The target is the tail fiber assembly protein from Enterobacteriaceae.

Target sequence: MVNIKNFTPGNPKTPEQLELANKHRVLFLFSEDGQEWYEAQKQFAADTIKFSYDSDGVIRSISRDVSALWPVNMSVAEVADTTANREWISAAAGGLMVRTL

Starting nanobody, numbered sequentially along the chain: QVQLVESGGGLVQAGGSLRLSCAASGFTYGILYMYWYRQAPGKEREWVAAISFYGGNPRYADSVKGRFTISRDNAKNTVYLQMNSLKPEDTAVYYCNVREPSLTGYQEQYWGQGTQVTVSA

Structure prediction before any mutation:
Amino acid sequence: MVNIKNFTPGNPKTPEQLELANKHRVLFLFSEDGQEWYEAQKQFAADTIKFSYDSDGVIRSISRDVSALWPVNMSVAEVADTTANREWISAAAGGLMVRTL
Amino acid sequence: QVQLVESGGGLVQAGGSLRLSCAASGFTYGILYMYWYRQAPGKEREWVAAISFYGGNPRYADSVKGRFTISRDNAKNTVYLQMNSLKPEDTAVYYCNVREPSLTGYQEQYWGQGTQVTVSA
Repeated sequence: MVNIKNFTPGNPKTPEQLELANKHRVLFLFSEDGQEWYEAQKQFAADTIKFSYDSDGVIRSISRDVSALWPVNMSVAEVADTTANREWISAAAGGLMVRTL
Repeated sequence: QVQLVESGGGLVQAGGSLRLSCAASGFTYGILYMYWYRQAPGKEREWVAAISFYGGNPRYADSVKGRFTISRDNAKNTVYLQMNSLKPEDTAVYYCNVREPSLTGYQEQYWGQGTQVTVSA
């Protein structure tokens, strides 16, 4: 299950990214290990629940469509789309700290 | 202001084809994902297809896979939906949708006015 930590806004790093930023005004986010957000989305499975969480571990966004997330100053993870996981994530999204399953 | 202009809807017989277009303008930051949704009478709006600026791995709802093709022209900021082998159950108002990113973590959603697609038996 994918868990990519601490996306923050950043400057384009490749010639392709620079062209996108200059010509099309594209914004970029980069994880703490240097992954670019639009490229990183490819790692997530289609049939999982994706969620963003902040530095306190609070879930801030939930979607089955990873492209619906925009994780500024957040981490992104996925879990299997099960009833137990849907219930756990919904309860945690109210600001409660999440216990590891 | 972000504006979305859809076109290409109409009346077509079952088995026929239509090509929808949506031209986007007025955004501050680049729109990396463009989406098609549809809404049939008395039903909730449902997702149909999505495409990224990079163009790789377009995505489709199961009900339209193999019949619909999404594409985009980045120079024109325009997304297309080629609809083939149309069925009466494809009858709906088709909406273009974009989400504009920000530095604050919020994405503003914008919708077109919609274009009617009617598929007769």

Every structure here was computed, and every statement about binding rests on a prediction rather than a measurement.

## Trial 1: L32I and Y33F

In the binder's CDR1, L32 lay against the target's V26 and Y38, while Y33 touched Y38, Q41 and S67 and hydrogen-bonded to Q41. The variant scored level with the starting design, which remained the incumbent. I32 kept the same hydrophobic partners, and F33 kept Y38 and S67 but lost Q41. In this pairing, the tyrosine hydroxyl appeared dispensable.

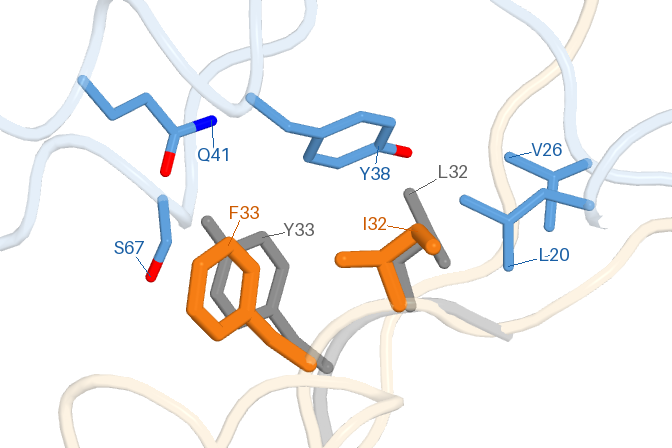
Y33F and L32I near target L20, V26, Y38, Q41 and S67, with old side chains gray, new ones orange and target residues blue. In every panel, a dashed line is a polar contact in that particular model; the text goes by what most predictions agree on, which may be fewer bonds.

## Trial 2: L32V and S102N

L32 rested on target V26 and Y38, and S102 in CDR3 hydrogen-bonded through its backbone to target W70. Together the substitutions gave a better predicted binder, which became the incumbent. V32 and N102 made the same contacts as their predecessors, so the contacts did not explain the gain, and neither substitution could be credited alone.

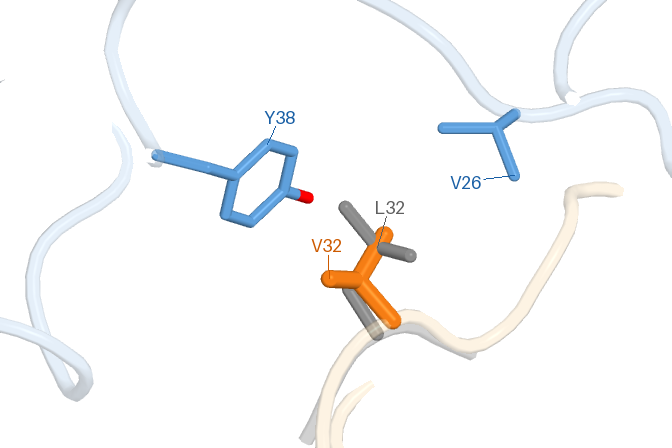
L32V beside target V26 and Y38.

## Trial 3: G30N

G30 in CDR1 formed backbone-to-backbone hydrogen bonds with target H24 and R25. Asparagine here was expected to hurt badly, and the variant could not be placed reliably on the target. Glycine allows close approach and unusual backbone angles, and a side chain may have interfered with either.

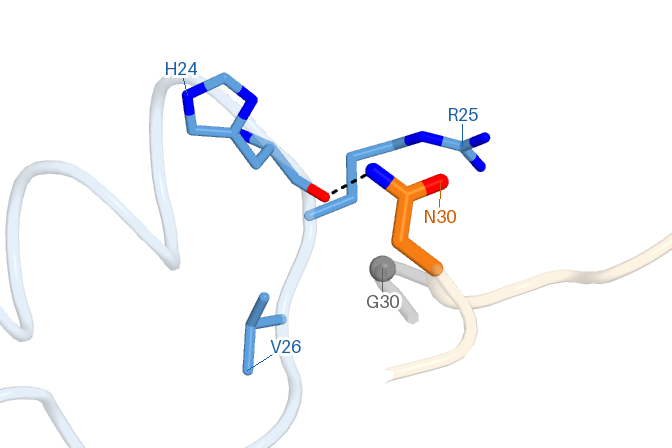
G30N with target H24, R25 and V26.

## Trial 4: G30R, Y33R and Y54G

G30 paired with the backbone of target H24 and R25, Y33 leaned on Y38 and S67, and Y54 in CDR2 touched E16 and L20. This combination scored far below the incumbent and yielded no trustworthy complex. Given trial 3, losing G30 might have been enough, although two aromatic contacts were removed as well.

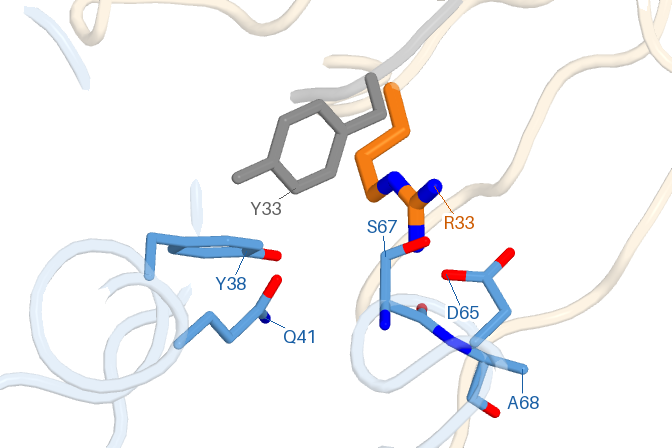
Y33R, with the variant laid onto the earlier pose, near target Y38, Q41, D65, S67 and A68.

## Trial 5: G55K

G55 in CDR2 had no consistent contact with the target. With lysine there, the design was a much better predicted binder and took over as incumbent. K55 lay along target Y38 and E39 and formed a salt bridge with E39. Binder Y33 also picked up contact with Q41, and Y54 a hydrogen bond to Q17. Lysine probably suited the site because its carbon chain could cover an aromatic surface while its charged tip reached an acid.

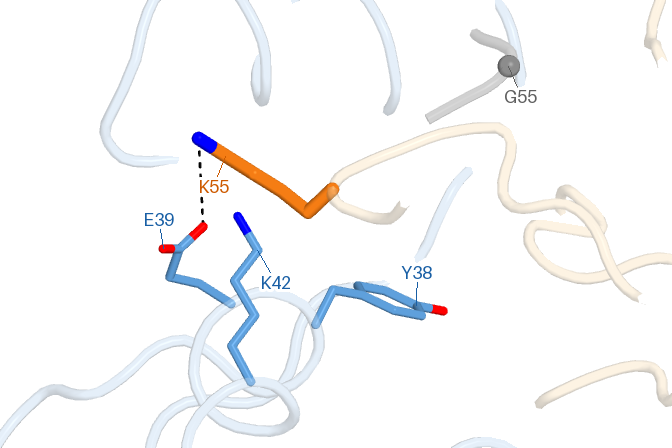
G55K, with the old binder laid onto the new pose, near target Y38, E39 and K42.

## Trial 6: Y29G, Y35P and Y54K

In CDR1, Y29 rested on target L27, and Y35 hydrogen-bonded to the side chain and backbone of S67. Y54 touched E16, L20, F28 and Y38 and hydrogen-bonded to Q17. Replacing all three was expected to hurt severely, and no dependable binding mode emerged. Much aromatic surface disappeared at once, and proline may have distorted the strand at position 35, but these effects could not be separated.

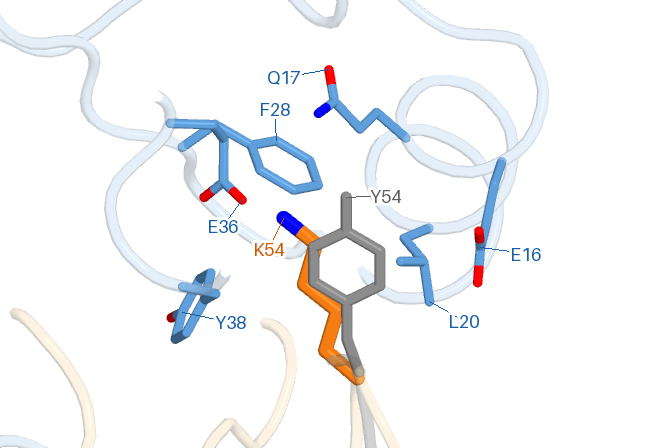
Y54K, with the variant laid onto the earlier pose, among target E16, Q17, L20, F28, E36 and Y38.

## Trial 7: G30S, F53I and K55G

G30 bonded to the backbone of target H24 and R25, F53 in CDR2 lay against L20 and H24, and K55 engaged Y38 and E39. The result was a far poorer predicted binder. S30 bonded to R25 but no longer to H24, I53 retained only H24, and G55 had no lasting partner. Binder Y54 also lost Q17 and F28. Undoing the lysine from trial 5 probably cost a good deal, and the altered backbone pairing may have added to it.

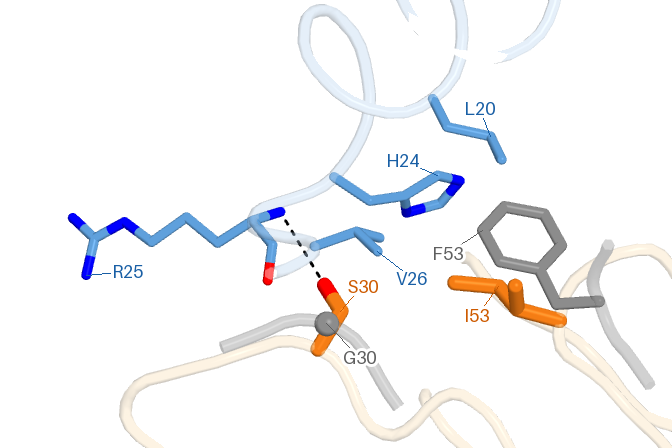
G30S and F53I near target L20, H24, R25 and V26.

## Trial 8: Y54F, K55F and N102S

Y54 spanned target E16, Q17, L20, F28 and Y38, K55 touched Y38 and formed its E39 salt bridge, and N102 made a backbone bond to W70. The variant scored about even with the incumbent, which stayed. F54 moved onto L20, H24 and V26, while binder F53 let go of L20 and H24. F55 contacted L20 and Y38, and S102 kept the W70 bond. New hydrophobic packing may have offset the missing salt bridge.

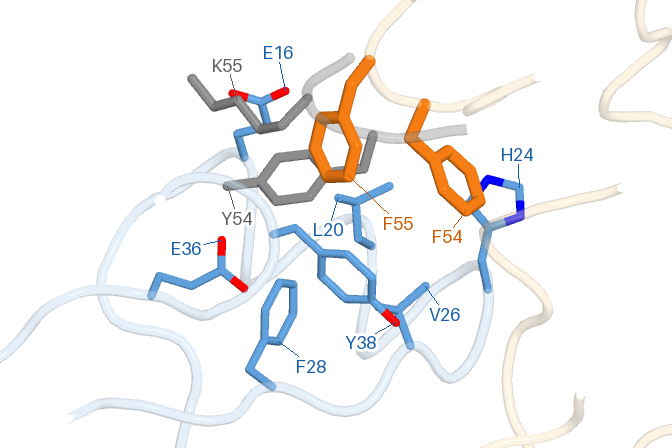
Y54F and K55F among target E16, L20, H24, V26, F28, E36 and Y38.

## Trial 9: Y35E

Y35 hydrogen-bonded to both the side chain and backbone of target S67. Glutamate in its place scored below the incumbent. The S67 bonds vanished and E35 sat close to target D65, while binder Y33 left Y38 and Q41 and bonded to D65. Repulsion between the two acids probably compounded the lost hydrogen bonds.

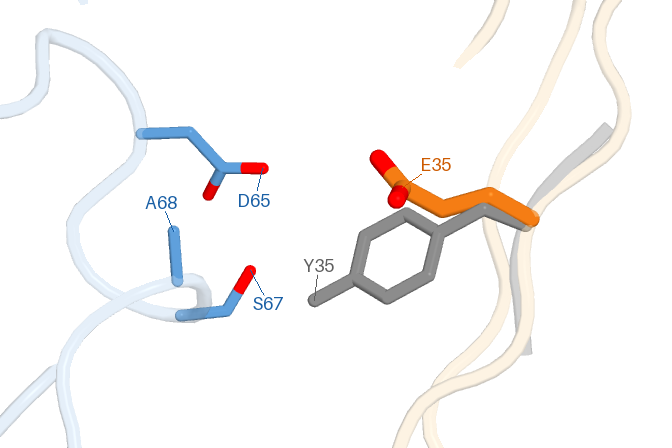
Y35E near target D65, S67 and A68.

## Trial 10: V32I

V32 nestled against target V26 and Y38. Lengthening it to isoleucine was expected to neither help nor hurt, so valine stayed. I32 kept both partners, although binder F53 lost touch with L20 and H24. The site seemed to accept either branched hydrophobic residue.

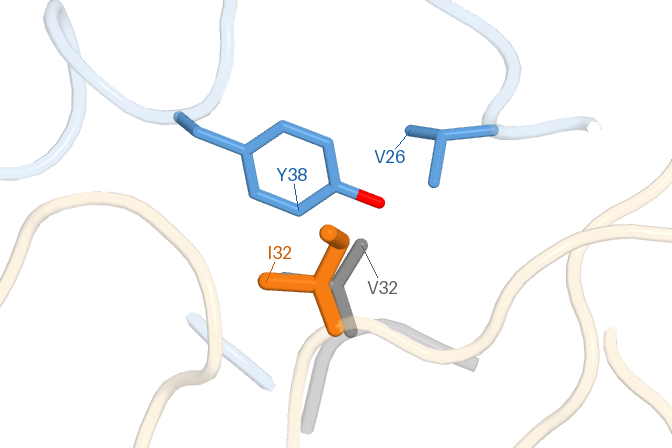
V32I against target V26 and Y38.

## Trial 11: Y29M and Y35R

Y29 covered target L27, and Y35 was hydrogen-bonded to S67. The pair made a poorer predicted binder. M29 shifted to H24 and R25. R35 kept the S67 bonds, touched A68 and formed a salt bridge with D65, but binder R59 lost its own links to D65 and S67. The new arginine may merely have displaced an existing one. Losing the L27 contact could also have mattered, as could binder D62 approaching the like-charged target D47.

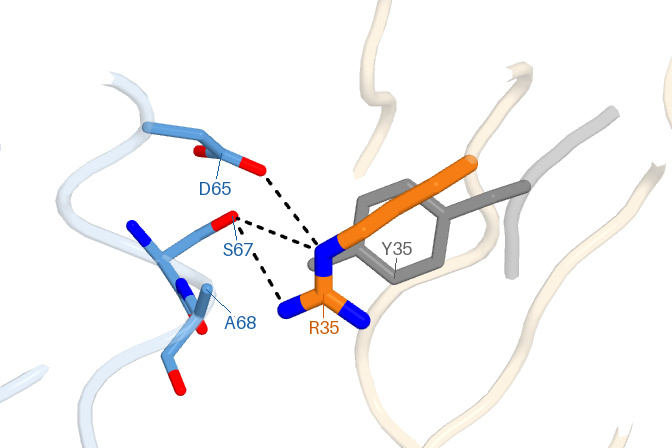
Y35R with target D65, S67 and A68.

## Trial 12: Y29F, Y35Q and P101G

Y29 touched target L27, Y35 bonded to S67, and P101 in CDR3 sat against W70. These substitutions were expected to hurt. F29 kept L27, but Q35 found no stable partner and G101 only grazed L27 and W70. The binder shifted, with G30 losing its bond to H24 and V32 leaving V26 and Y38 for W70. Weaker anchoring at S67 and W70 plausibly allowed the slide.

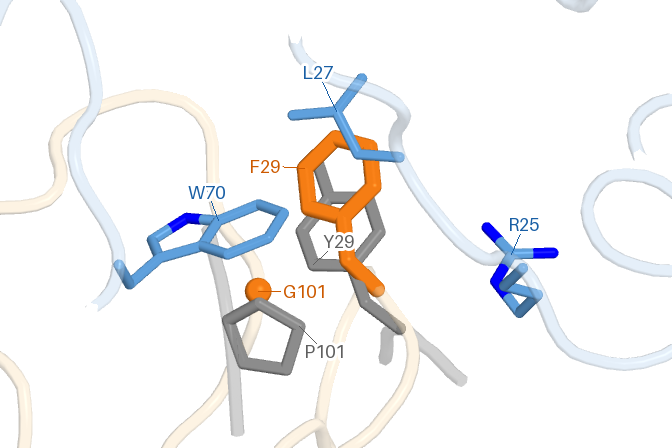
Y29F and P101G near target R25, L27 and W70.

## Trial 13: V32E

The side chain of V32 contacted target V26 and Y38. Changing it to glutamate left the design scoring far below the incumbent. E32 retained Y38 but not V26, and binder K55 came off Y38. Pushing a carboxylate into a hydrophobic patch was probably costly, since it would shed water without gaining a charged partner.

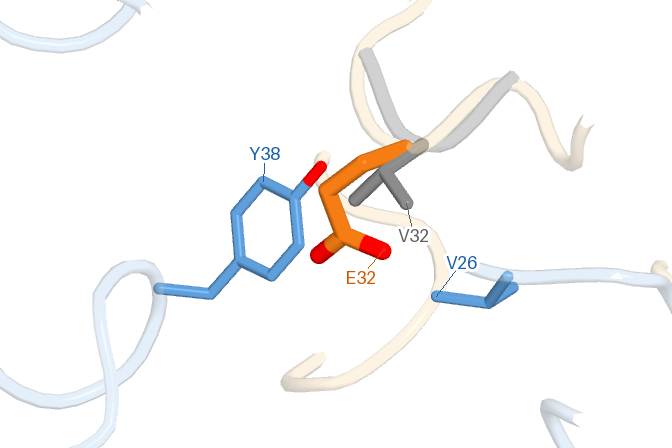
V32E beside target V26 and Y38.

## Trial 14: T28I, R59G and T104Y

T28 in CDR1 made a backbone hydrogen bond to target R25. R59 in CDR2 formed a salt bridge with D65 and bonded to S67, and T104 in CDR3 brushed V72. The variant was a much poorer predicted binder. None of the new residues held a consistent contact, and the pose moved, taking binder Y33 off Q41 and K55 off Y38. Removing R59's charge pairing was a likely contributor, though it was not tested alone.

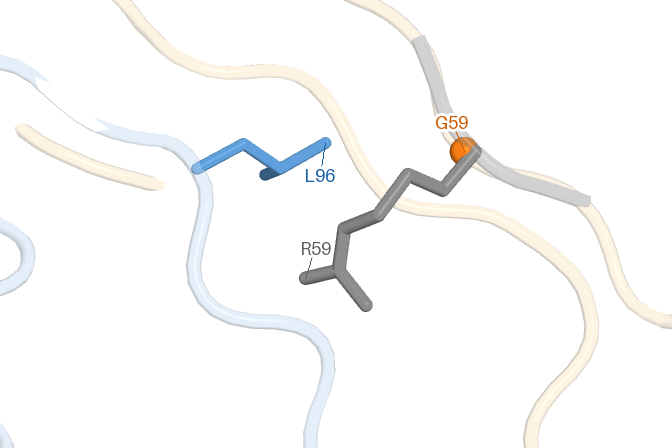
R59G, with the old binder laid onto the new pose and target L96 drawn.

## Trial 15: V32G, F53I and K55G

V32 met target V26 and Y38, F53 met L20 and H24, and K55 met Y38 and E39. Trimming all three was expected to hurt greatly. G32 hardly reached Y38 and G55 held nothing steadily. I53 settled against L20, V26 and Y38, and binder Y54 gained a hydrogen bond to E36, but these contacts apparently could not replace the valine's packing and the lysine's salt bridge.

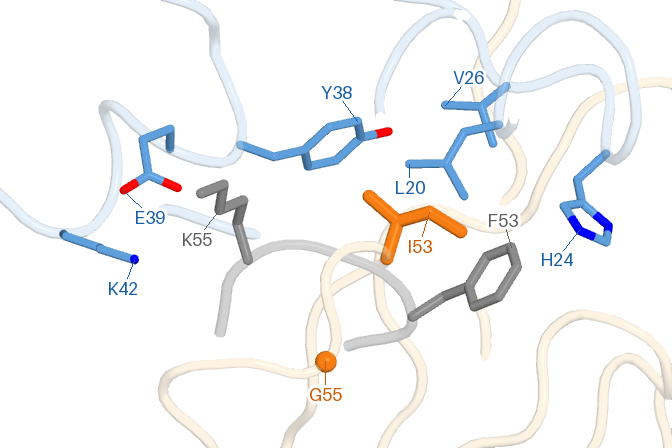
F53I and K55G among target L20, H24, V26, Y38, E39 and K42.

## Trial 16: G30P, Y54V and L103A

G30 paired with target H24 and R25, Y54 covered the patch around L20, and L103 in CDR3 lay against P9 and L27. This set scored far below the incumbent, with no credible placement on the target. Proline lacks a backbone NH and restricts the loop, so it probably disrupted the pairing at position 30. The two smaller side chains also offered less surface for packing.

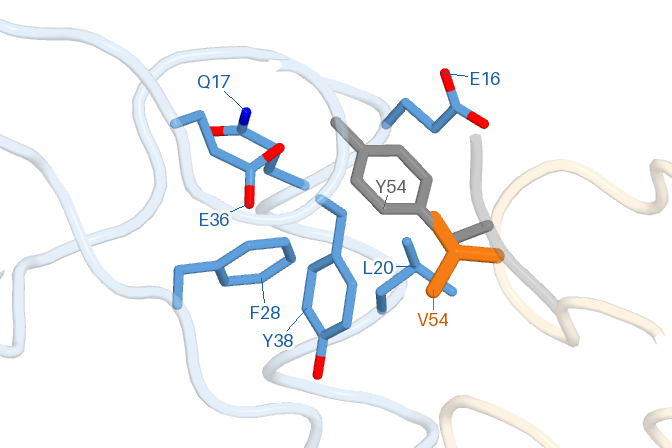
Y54V, with the variant laid onto the earlier pose, near target E16, Q17, L20, F28, E36 and Y38.

## Trial 17: Y29Q, Y54Q and G105R

Y29 rested on target L27, Y54 on L20 and its neighbors, and G105 in CDR3 lightly touched W70, V72 and M97. A far poorer predicted binder resulted, and its position on the target was uncertain. Glutamines were probably weak stand-ins for rings on hydrophobic surfaces, and arginine may have crowded the region around W70.

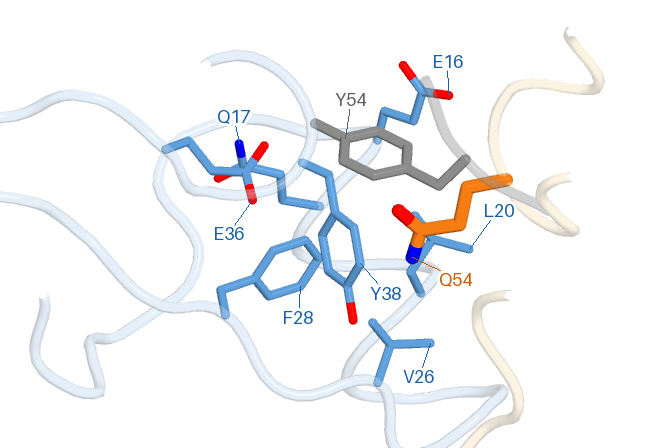
Y54Q, with the variant laid onto the earlier pose, among target E16, Q17, L20, V26, F28, E36 and Y38.

## Trial 18: F53M, N97T and N102S

F53 touched target L20 and H24. N97, at the base of CDR3, had no regular target contact, and N102 bonded through its backbone to W70. The variant scored above the incumbent and replaced it. Neither M53 nor T97 contacted the target consistently, and S102 kept the W70 bond. Binder Y54 gave up Q17 and F28 and now lay on L20, H24 and V26, while K55 left Y38 and formed salt bridges with E16 and E39. This rearrangement of CDR2 may have helped, but no single substitution could be credited.

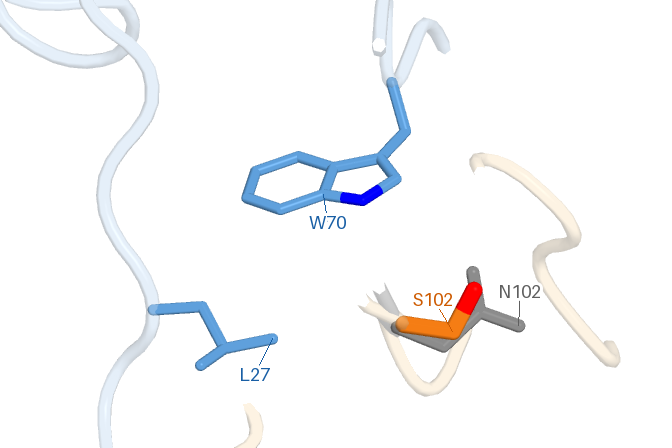
N102S near target L27 and W70.

## Trial 19: G30T

G30 still hydrogen-bonded, backbone to backbone, with target H24 and R25. Threonine was expected to hurt substantially. T30 bonded to both residues and pressed against H24 and V26, but binder F27 lost its bond to R25 and V32 lost V26. The added side chain seemed to make its contacts at the expense of its neighbors, consistent with this position needing glycine.

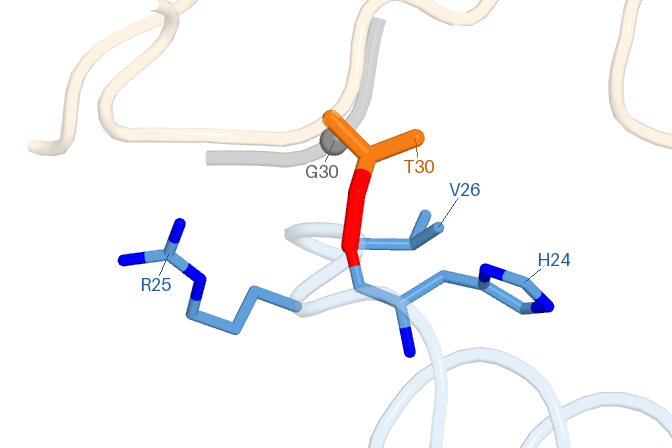
G30T with target H24, R25 and V26.

## The resulting design

The best design came from trial 18: QVQLVESGGGLVQAGGSLRLSCAASGFTYGIVYMYWYRQAPGKEREWVAAISMYKGNPRYADSVKGRFTISRDNAKNTVYLQMNSLKPEDTAVYYCTVREPSLTGYQEQYWGQGTQVTVSA

It carried L32V, F53M, G55K and N97T, with position 102 back to serine. It was a far better predicted binder than the start, and its interface was modelled with confidence.

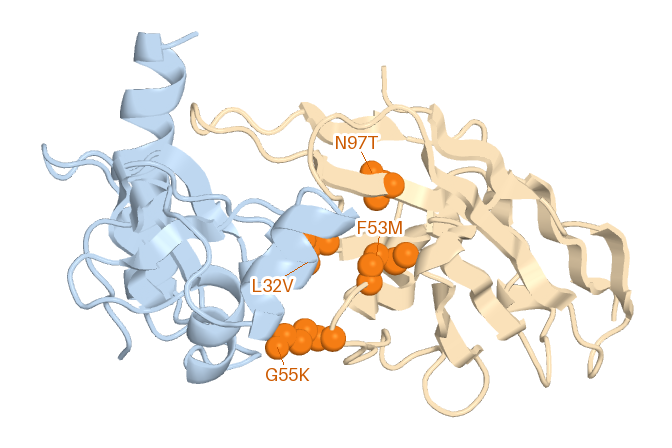
The final complex, with the target pale blue, the binder pale orange and side chains that differ from the start as orange spheres.

## What this target wants

The predictions favored a CDR1 lying closely along target H24 and R25, held by the backbones of binder F27, T28 and G30. Every variant that replaced G30 scored far lower, including those with no other change. Binder position 32 suited valine, isoleucine or leucine against target V26 and Y38, and a negative charge there was strongly disfavored.

Aromatic residues were favored at binder position 29 over target L27, at 33 against Y38, and at 54 over L20, although those positions were only changed alongside others. Position 53 did not need a ring. Tyrosine was preferred at 35 for its bonds to target S67, and an acid there, next to D65, was one to avoid.

Positive charge was favored where it reached an unpaired target acid. K55 near target E39 was the clearest single gain, though phenylalanine was tolerated there in one combination. Binder R59 already served target D65, and a variant adding another arginine nearby scored lower.

In CDR3, the favored designs kept P101, Q107 and the backbone of residue 102 against target W70, with L103 on P9 and L27. Overall, the predictions favored preserving the close backbone pairing and hydrophobic packing, and adding charge from a position that had been making no contact.